Interviewer: A histidine in one of the target's loops has three binder side chains gathered around it. What are these proteins?

The target is glutathione S-transferase GST-6.0, from Pseudomonadota: MIFYDCSTAPSPRRARMFLAEKGLTPETHDISIAKDEQLGDAFRKVNPRATLPVLITNAGTTLTENLAIAMYLEDMHPEPPLIGTTPDERAEILQWNAICESQGATAVAEVLRNTNPHLKDRAIPGPANFKQIPQLAERGRVRVTLFKEMLEQRLDNSAYLAGDMFTFADISAFVFSDFARVIKMGVTEDTPNMLRWYEAIKARPSALI

The starting design is a 72-residue minibinder: MEETEEEKRRRELGIDDEEEAEELTEMLLTWILQEINGLSGRPFTKEQTEEMRRSFLKLFLSEEEVEEFFKR

Designer: That histidine, target H118, meets the binder's third helix, while the second helix supplies most of the interface. Every structure and binding effect here is computed, not measured.

Interviewer: Is the G38H and R42E variant a poorer binder than the starting design, our baseline?

Designer: Yes, it is predicted to be poorer. Binder R42, in a loop, lies against target R122 and hydrogen bonds to it and N129. Glutamate holds no steady contact, although its charge should suit R122. The new H38 reaches target T51, but neither mutation can be judged separately.

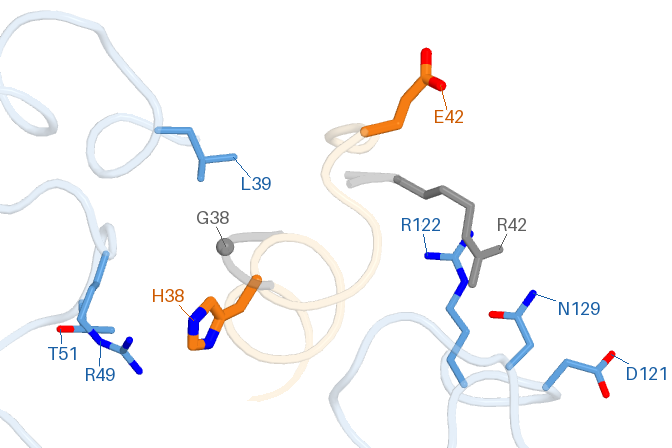
R42E and G38H near target T51, R122 and N129, with old side chains gray, new ones orange and target residues blue. The close-ups each come from a single predicted structure, whose polar contacts are dashed; some don't hold up in repeat predictions, and the text doesn't count them.

Interviewer: Does E20Q make a better binder?

Designer: No, a worse one in the prediction. E20, on helix 2, forms a salt bridge with target R181. Glutamine is similar in size but neutral and loses the contact, so the charge probably matters.

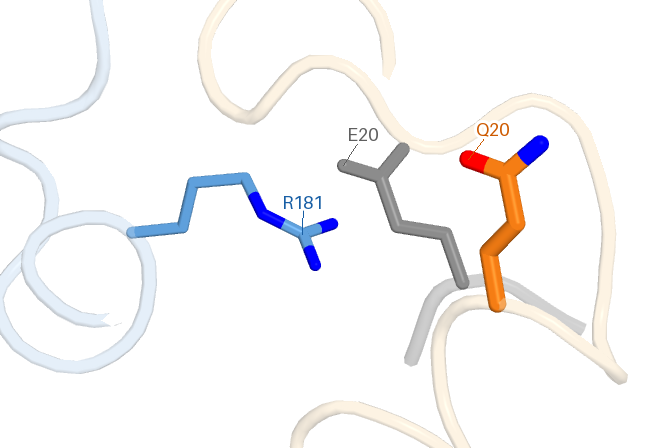
E20Q beside target R181.

Interviewer: Briefly: M52L with L59Q, and binding?

Designer: The pair impairs predicted binding. Both sit on helix 3. Leucine at 52 still rests against target H118, while Q59 loses the backbone hydrogen bond to target K184 and only grazes N116 and V182. That makes L59Q the likelier cause.

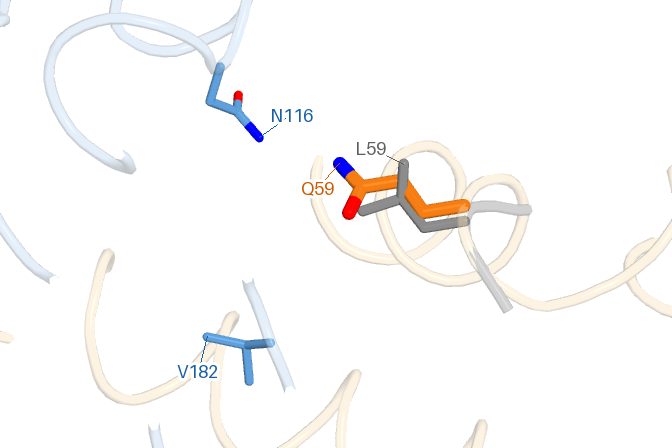
L59Q with target N116 and V182.

Interviewer: Is N37L with L39I deleterious to binding?

Designer: Yes, severely so in the model. N37, ending helix 2, hydrogen bonds to target D36 and touches target L39; leucine does neither. The binder's I39 only brushes target P125. The pose also shifts, costing W31, Q34 and E35 contacts, perhaps because a polar anchor is gone.

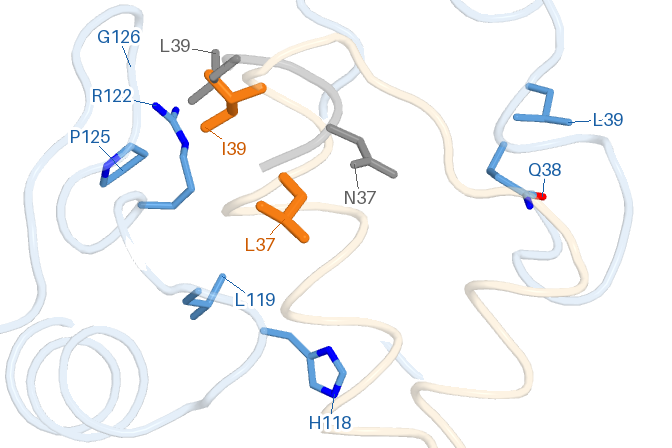
N37L and L39I near target L39, R122 and P125.

Interviewer: Is the L39F and L59P variant poorer than the baseline?

Designer: Yes, it is expected to bind less well. The binder's F39 settles against target P125, but P59 loses the bond to target K184, and neighboring F60 leaves target V182. Proline may disturb helix 3, though the pair leaves that unproven.

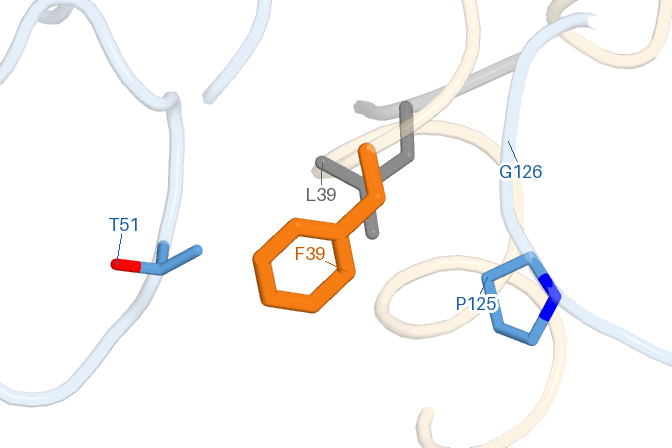
L39F with target T51, P125 and G126.

Interviewer: Does W31F improve the binder?

Designer: No, the model makes it worse. W31, midway along helix 2, nestles among target P10, A109, L112 and F179. Phenylalanine no longer reaches P10, suggesting that this nonpolar pocket needs the larger ring system.

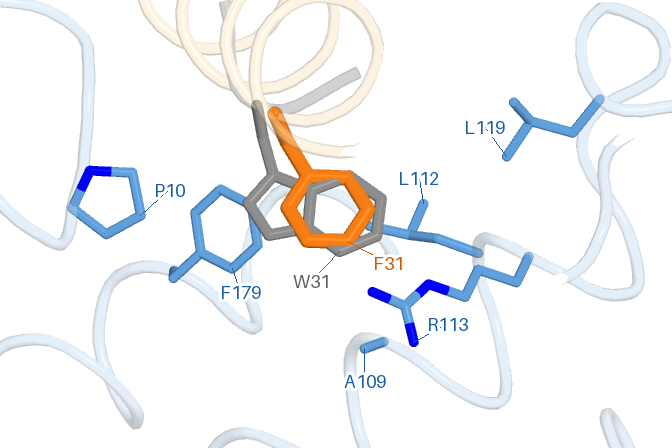
W31F among target P10, A109, L112 and F179.

Interviewer: What does D16F do to binding?

Designer: It improves predicted binding and becomes the baseline. D16, in the loop before helix 2, has no steady target contact. Phenylalanine only skims target R181 and K184, but binder G14 gains a backbone hydrogen bond to K184. The benefit may come from repositioning the loop.

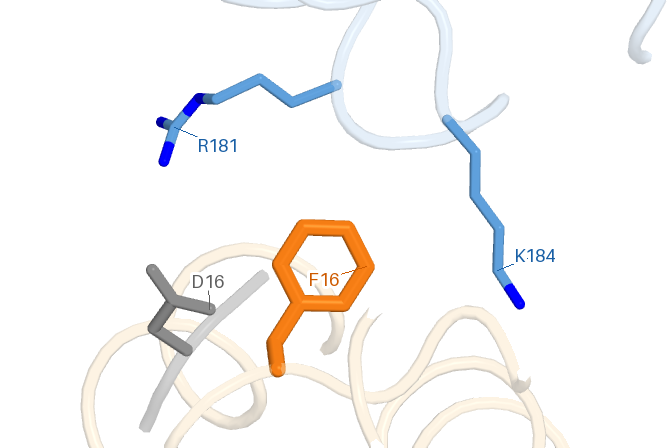
D16F near target R181 and K184, with the old binder laid onto the new pose.

Interviewer: Are T30D and I36D together deleterious?

Designer: No, they are predicted to be advantageous, and both carry forward. On helix 2, D30 retains hydrogen bonding to target T8 and adds a bond to the backbone of target A34. At binder position 36, aspartate trades nonpolar contact with target L119 and R122 for salt bridges to R113 and R122. Both look chemically apt, so the credit stays with the pair.

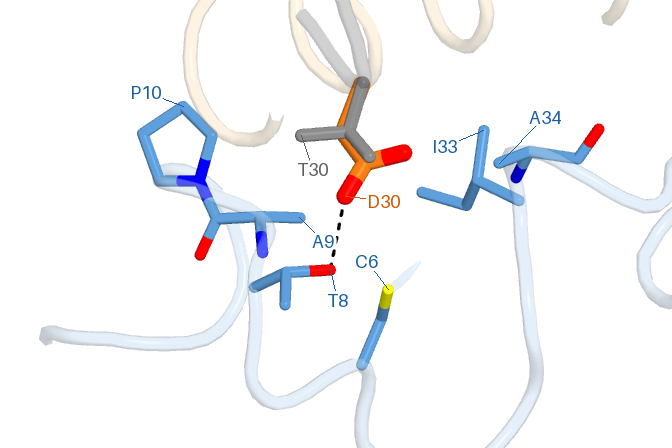
T30D with target T8, A9, I33 and A34.

Interviewer: Is the E3D and S55D variant poorer than this baseline?

Designer: No, it is modelled as equivalent, and the baseline stays. Binder position 3 has no steady target contact either way. On helix 3, aspartate touches and hydrogen bonds to target H118, as serine does.

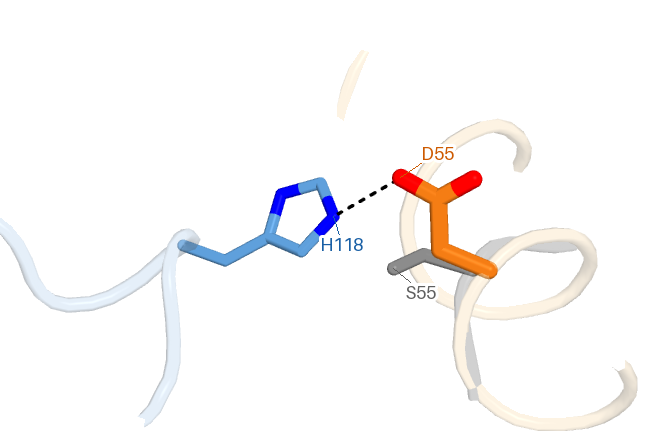
S55D beside target H118.

Interviewer: Does L24W with E51Q make a better binder?

Designer: No, the computed result is worse. L24, on helix 2, lies against target R181 and V182. Tryptophan reaches D178 and F179 instead of R181, while the binder's E23 loses its R181 salt bridge and G14 its K184 bond. Bulk may displace those neighbors, but Q51 also loosens contact with target H118.

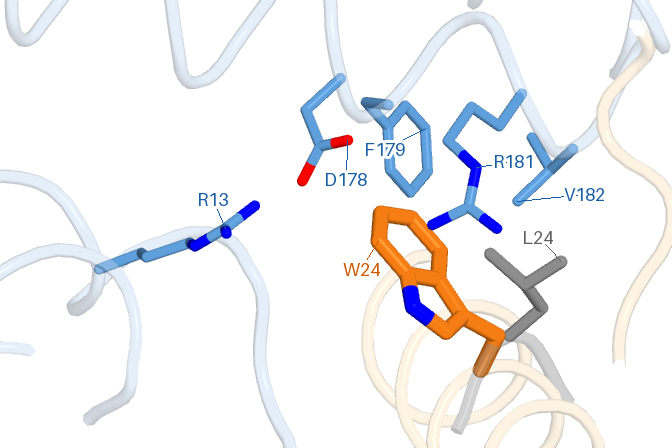
L24W among target D178, F179, R181 and V182.

Interviewer: Briefly: S55L and binding?

Designer: It impairs it, by prediction. Leucine touches target P117 and H118 but gives up serine's hydrogen bond, and binder F56 loses H118 too. A branched, nonpolar side chain seems to fit poorly here.

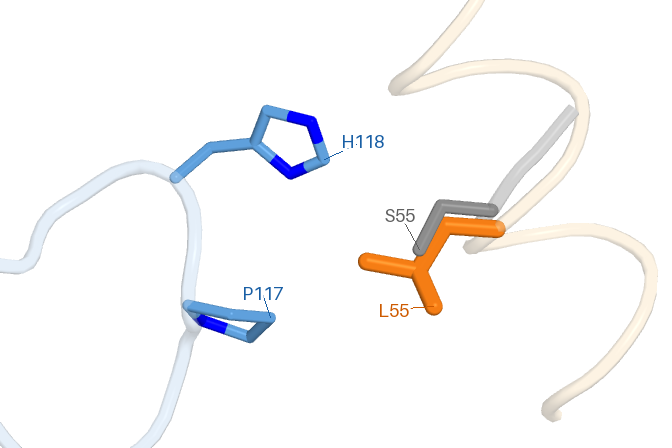
S55L with target P117 and H118.

Interviewer: Is R42Q with T49W deleterious?

Designer: Yes, deleterious in the model. In this baseline, R42 hydrogen bonds to target N129 and the backbones of D121, G126 and A128. Glutamine keeps only its own backbone bond to target R122. W49, on helix 3, gains contact with target A34, but I suspect the lost arginine network outweighs that.

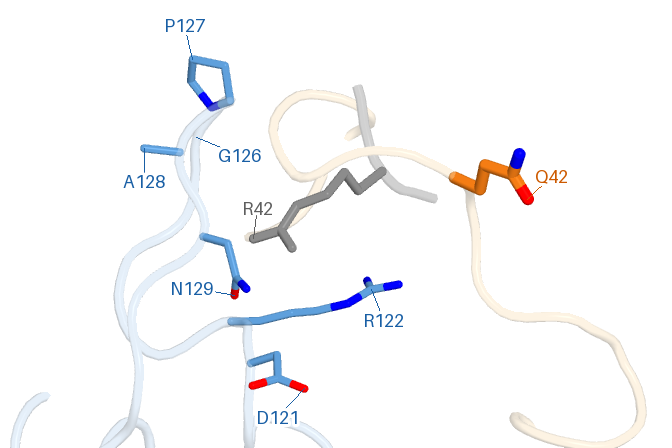
R42Q with target D121, R122, G126, A128 and N129.

Interviewer: Is the S55E variant a poorer binder?

Designer: No, its predicted binding is equivalent, and it is not kept. Glutamate has only glancing contact with target H118, so that hydrogen bond appears dispensable. Leucine's problem may instead be its shape or nonpolar character.

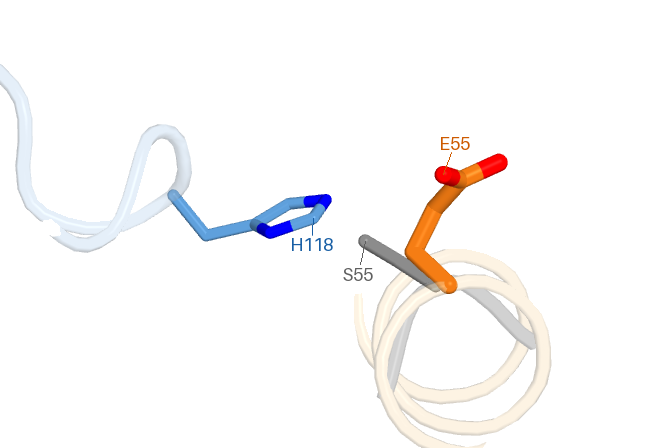
S55E beside target H118.

Interviewer: Does V66T make the binder better?

Designer: No, it computes as no different, so the baseline stands. At this position on helix 4, neither valine nor threonine has steady contact with the target.

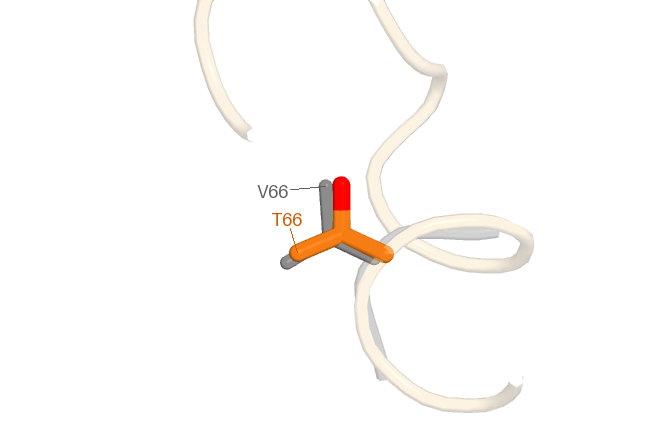
V66T, with no target residue close enough to draw.

Interviewer: And V66T together with F70W?

Designer: That improves predicted binding, and both join the baseline. Neither position had steady target contact; now W70 and T66 lie against target K184, and T66 hydrogen bonds to it. Binder F69 also meets target I183, and K8 forms a salt bridge with target E189. Since V66T alone is neutral, tryptophan probably brings helix 4 into play, possibly with threonine's help.

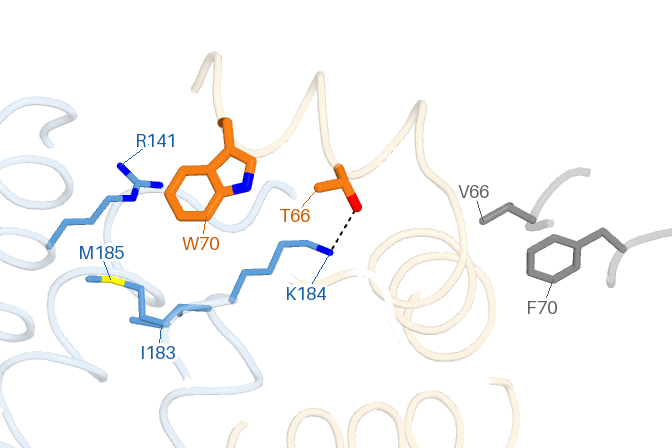
F70W and V66T near target I183, K184 and M185, with the old binder laid onto the new pose.

Interviewer: Is D17T with S55E deleterious?

Designer: Yes, the prediction is unfavorable. Binder loop position 17 has no steady target contact before or after, and E55 touches target H118 without a hydrogen bond. Elsewhere, the binder's K8 and E20 lose their salt bridges. S55E is neutral on the earlier baseline, which points toward D17T, though direct contacts don't explain how.

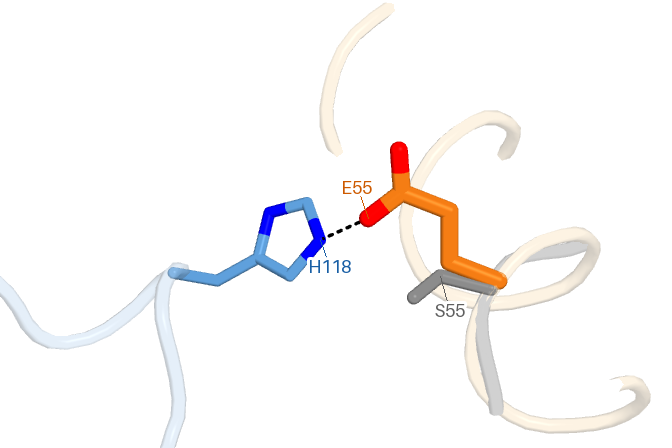
S55E next to target H118.

Interviewer: Is the R11E and E20V variant poorer than the baseline?

Designer: Yes, poorer as modelled. On helix 1, R11 only brushes target V187 and T188, while E11 touches target R181 without a salt bridge. V20 loses the existing bridge to R181, which echoes E20Q and plausibly explains the decline.

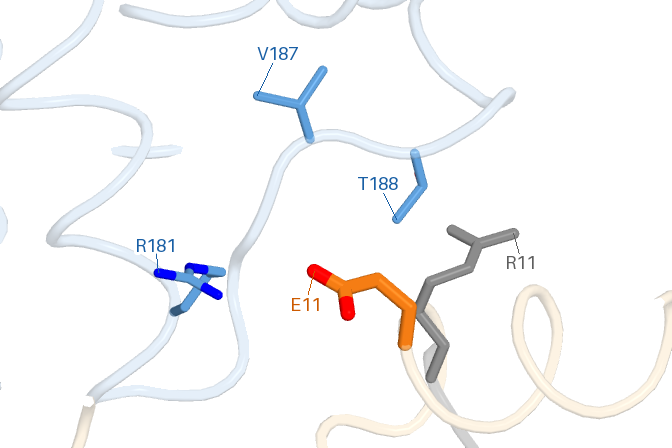
R11E with target R181, V187 and T188.

Interviewer: Does M52G with F69Y make a better binder?

Designer: No, it is predicted to be worse. Glycine removes most of methionine's contact with target H118, and binder S55 loses that histidine too. On helix 4, tyrosine gives up phenylalanine's contacts with target I183 and K184. Either mutation could be responsible.

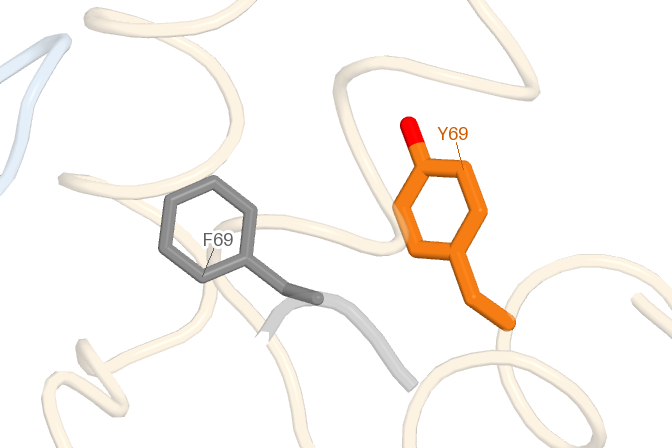
F69Y, with the old binder laid onto the new pose and no target residue close enough to draw.

Interviewer: Which design comes out best overall?

Designer: The baseline from round 15, carrying D16F, T30D, I36D, V66T and F70W. It is predicted to bind far better than the start, with a confidently modelled interface.

Its sequence is: MEETEEEKRRRELGIFDEEEAEELTEMLLDWILQEDNGLSGRPFTKEQTEEMRRSFLKLFLSEEETEEFWKR

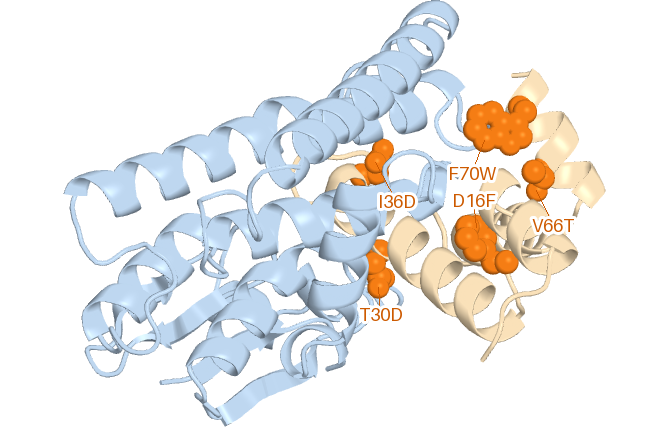
The final complex, with the target pale blue, the binder pale orange and side chains that differ from the start as orange spheres.

Interviewer: So what does this target want from a binder?

Designer: The predictions favor a nonpolar center on helix 2, with tryptophan at 31 filling the pocket of target P10, A109, L112 and F179, supported by the binder's L24, M27 and L28. Around it they favor acids: binder E20 and E23 for target R181, D36 for target R113 and R122, and D30 for hydrogen bonds to target T8 and A34. Binder N37 and R42 supply further hydrogen bonds, the arginine despite a nearby positive charge.

Target H118 suits methionine at binder position 52 and serine or an acid at 55. Target K184 favors being surrounded by binder G14, L59, T66, F69 and W70, with phenylalanine nearby at 16.

The models argue against neutralizing E20, shrinking W31 or putting leucine at 55. With less certainty, because these mutations come in pairs, they also discourage replacing N37, R42 or L59, adding bulk at 24, and stripping away contacts at 52 and 69.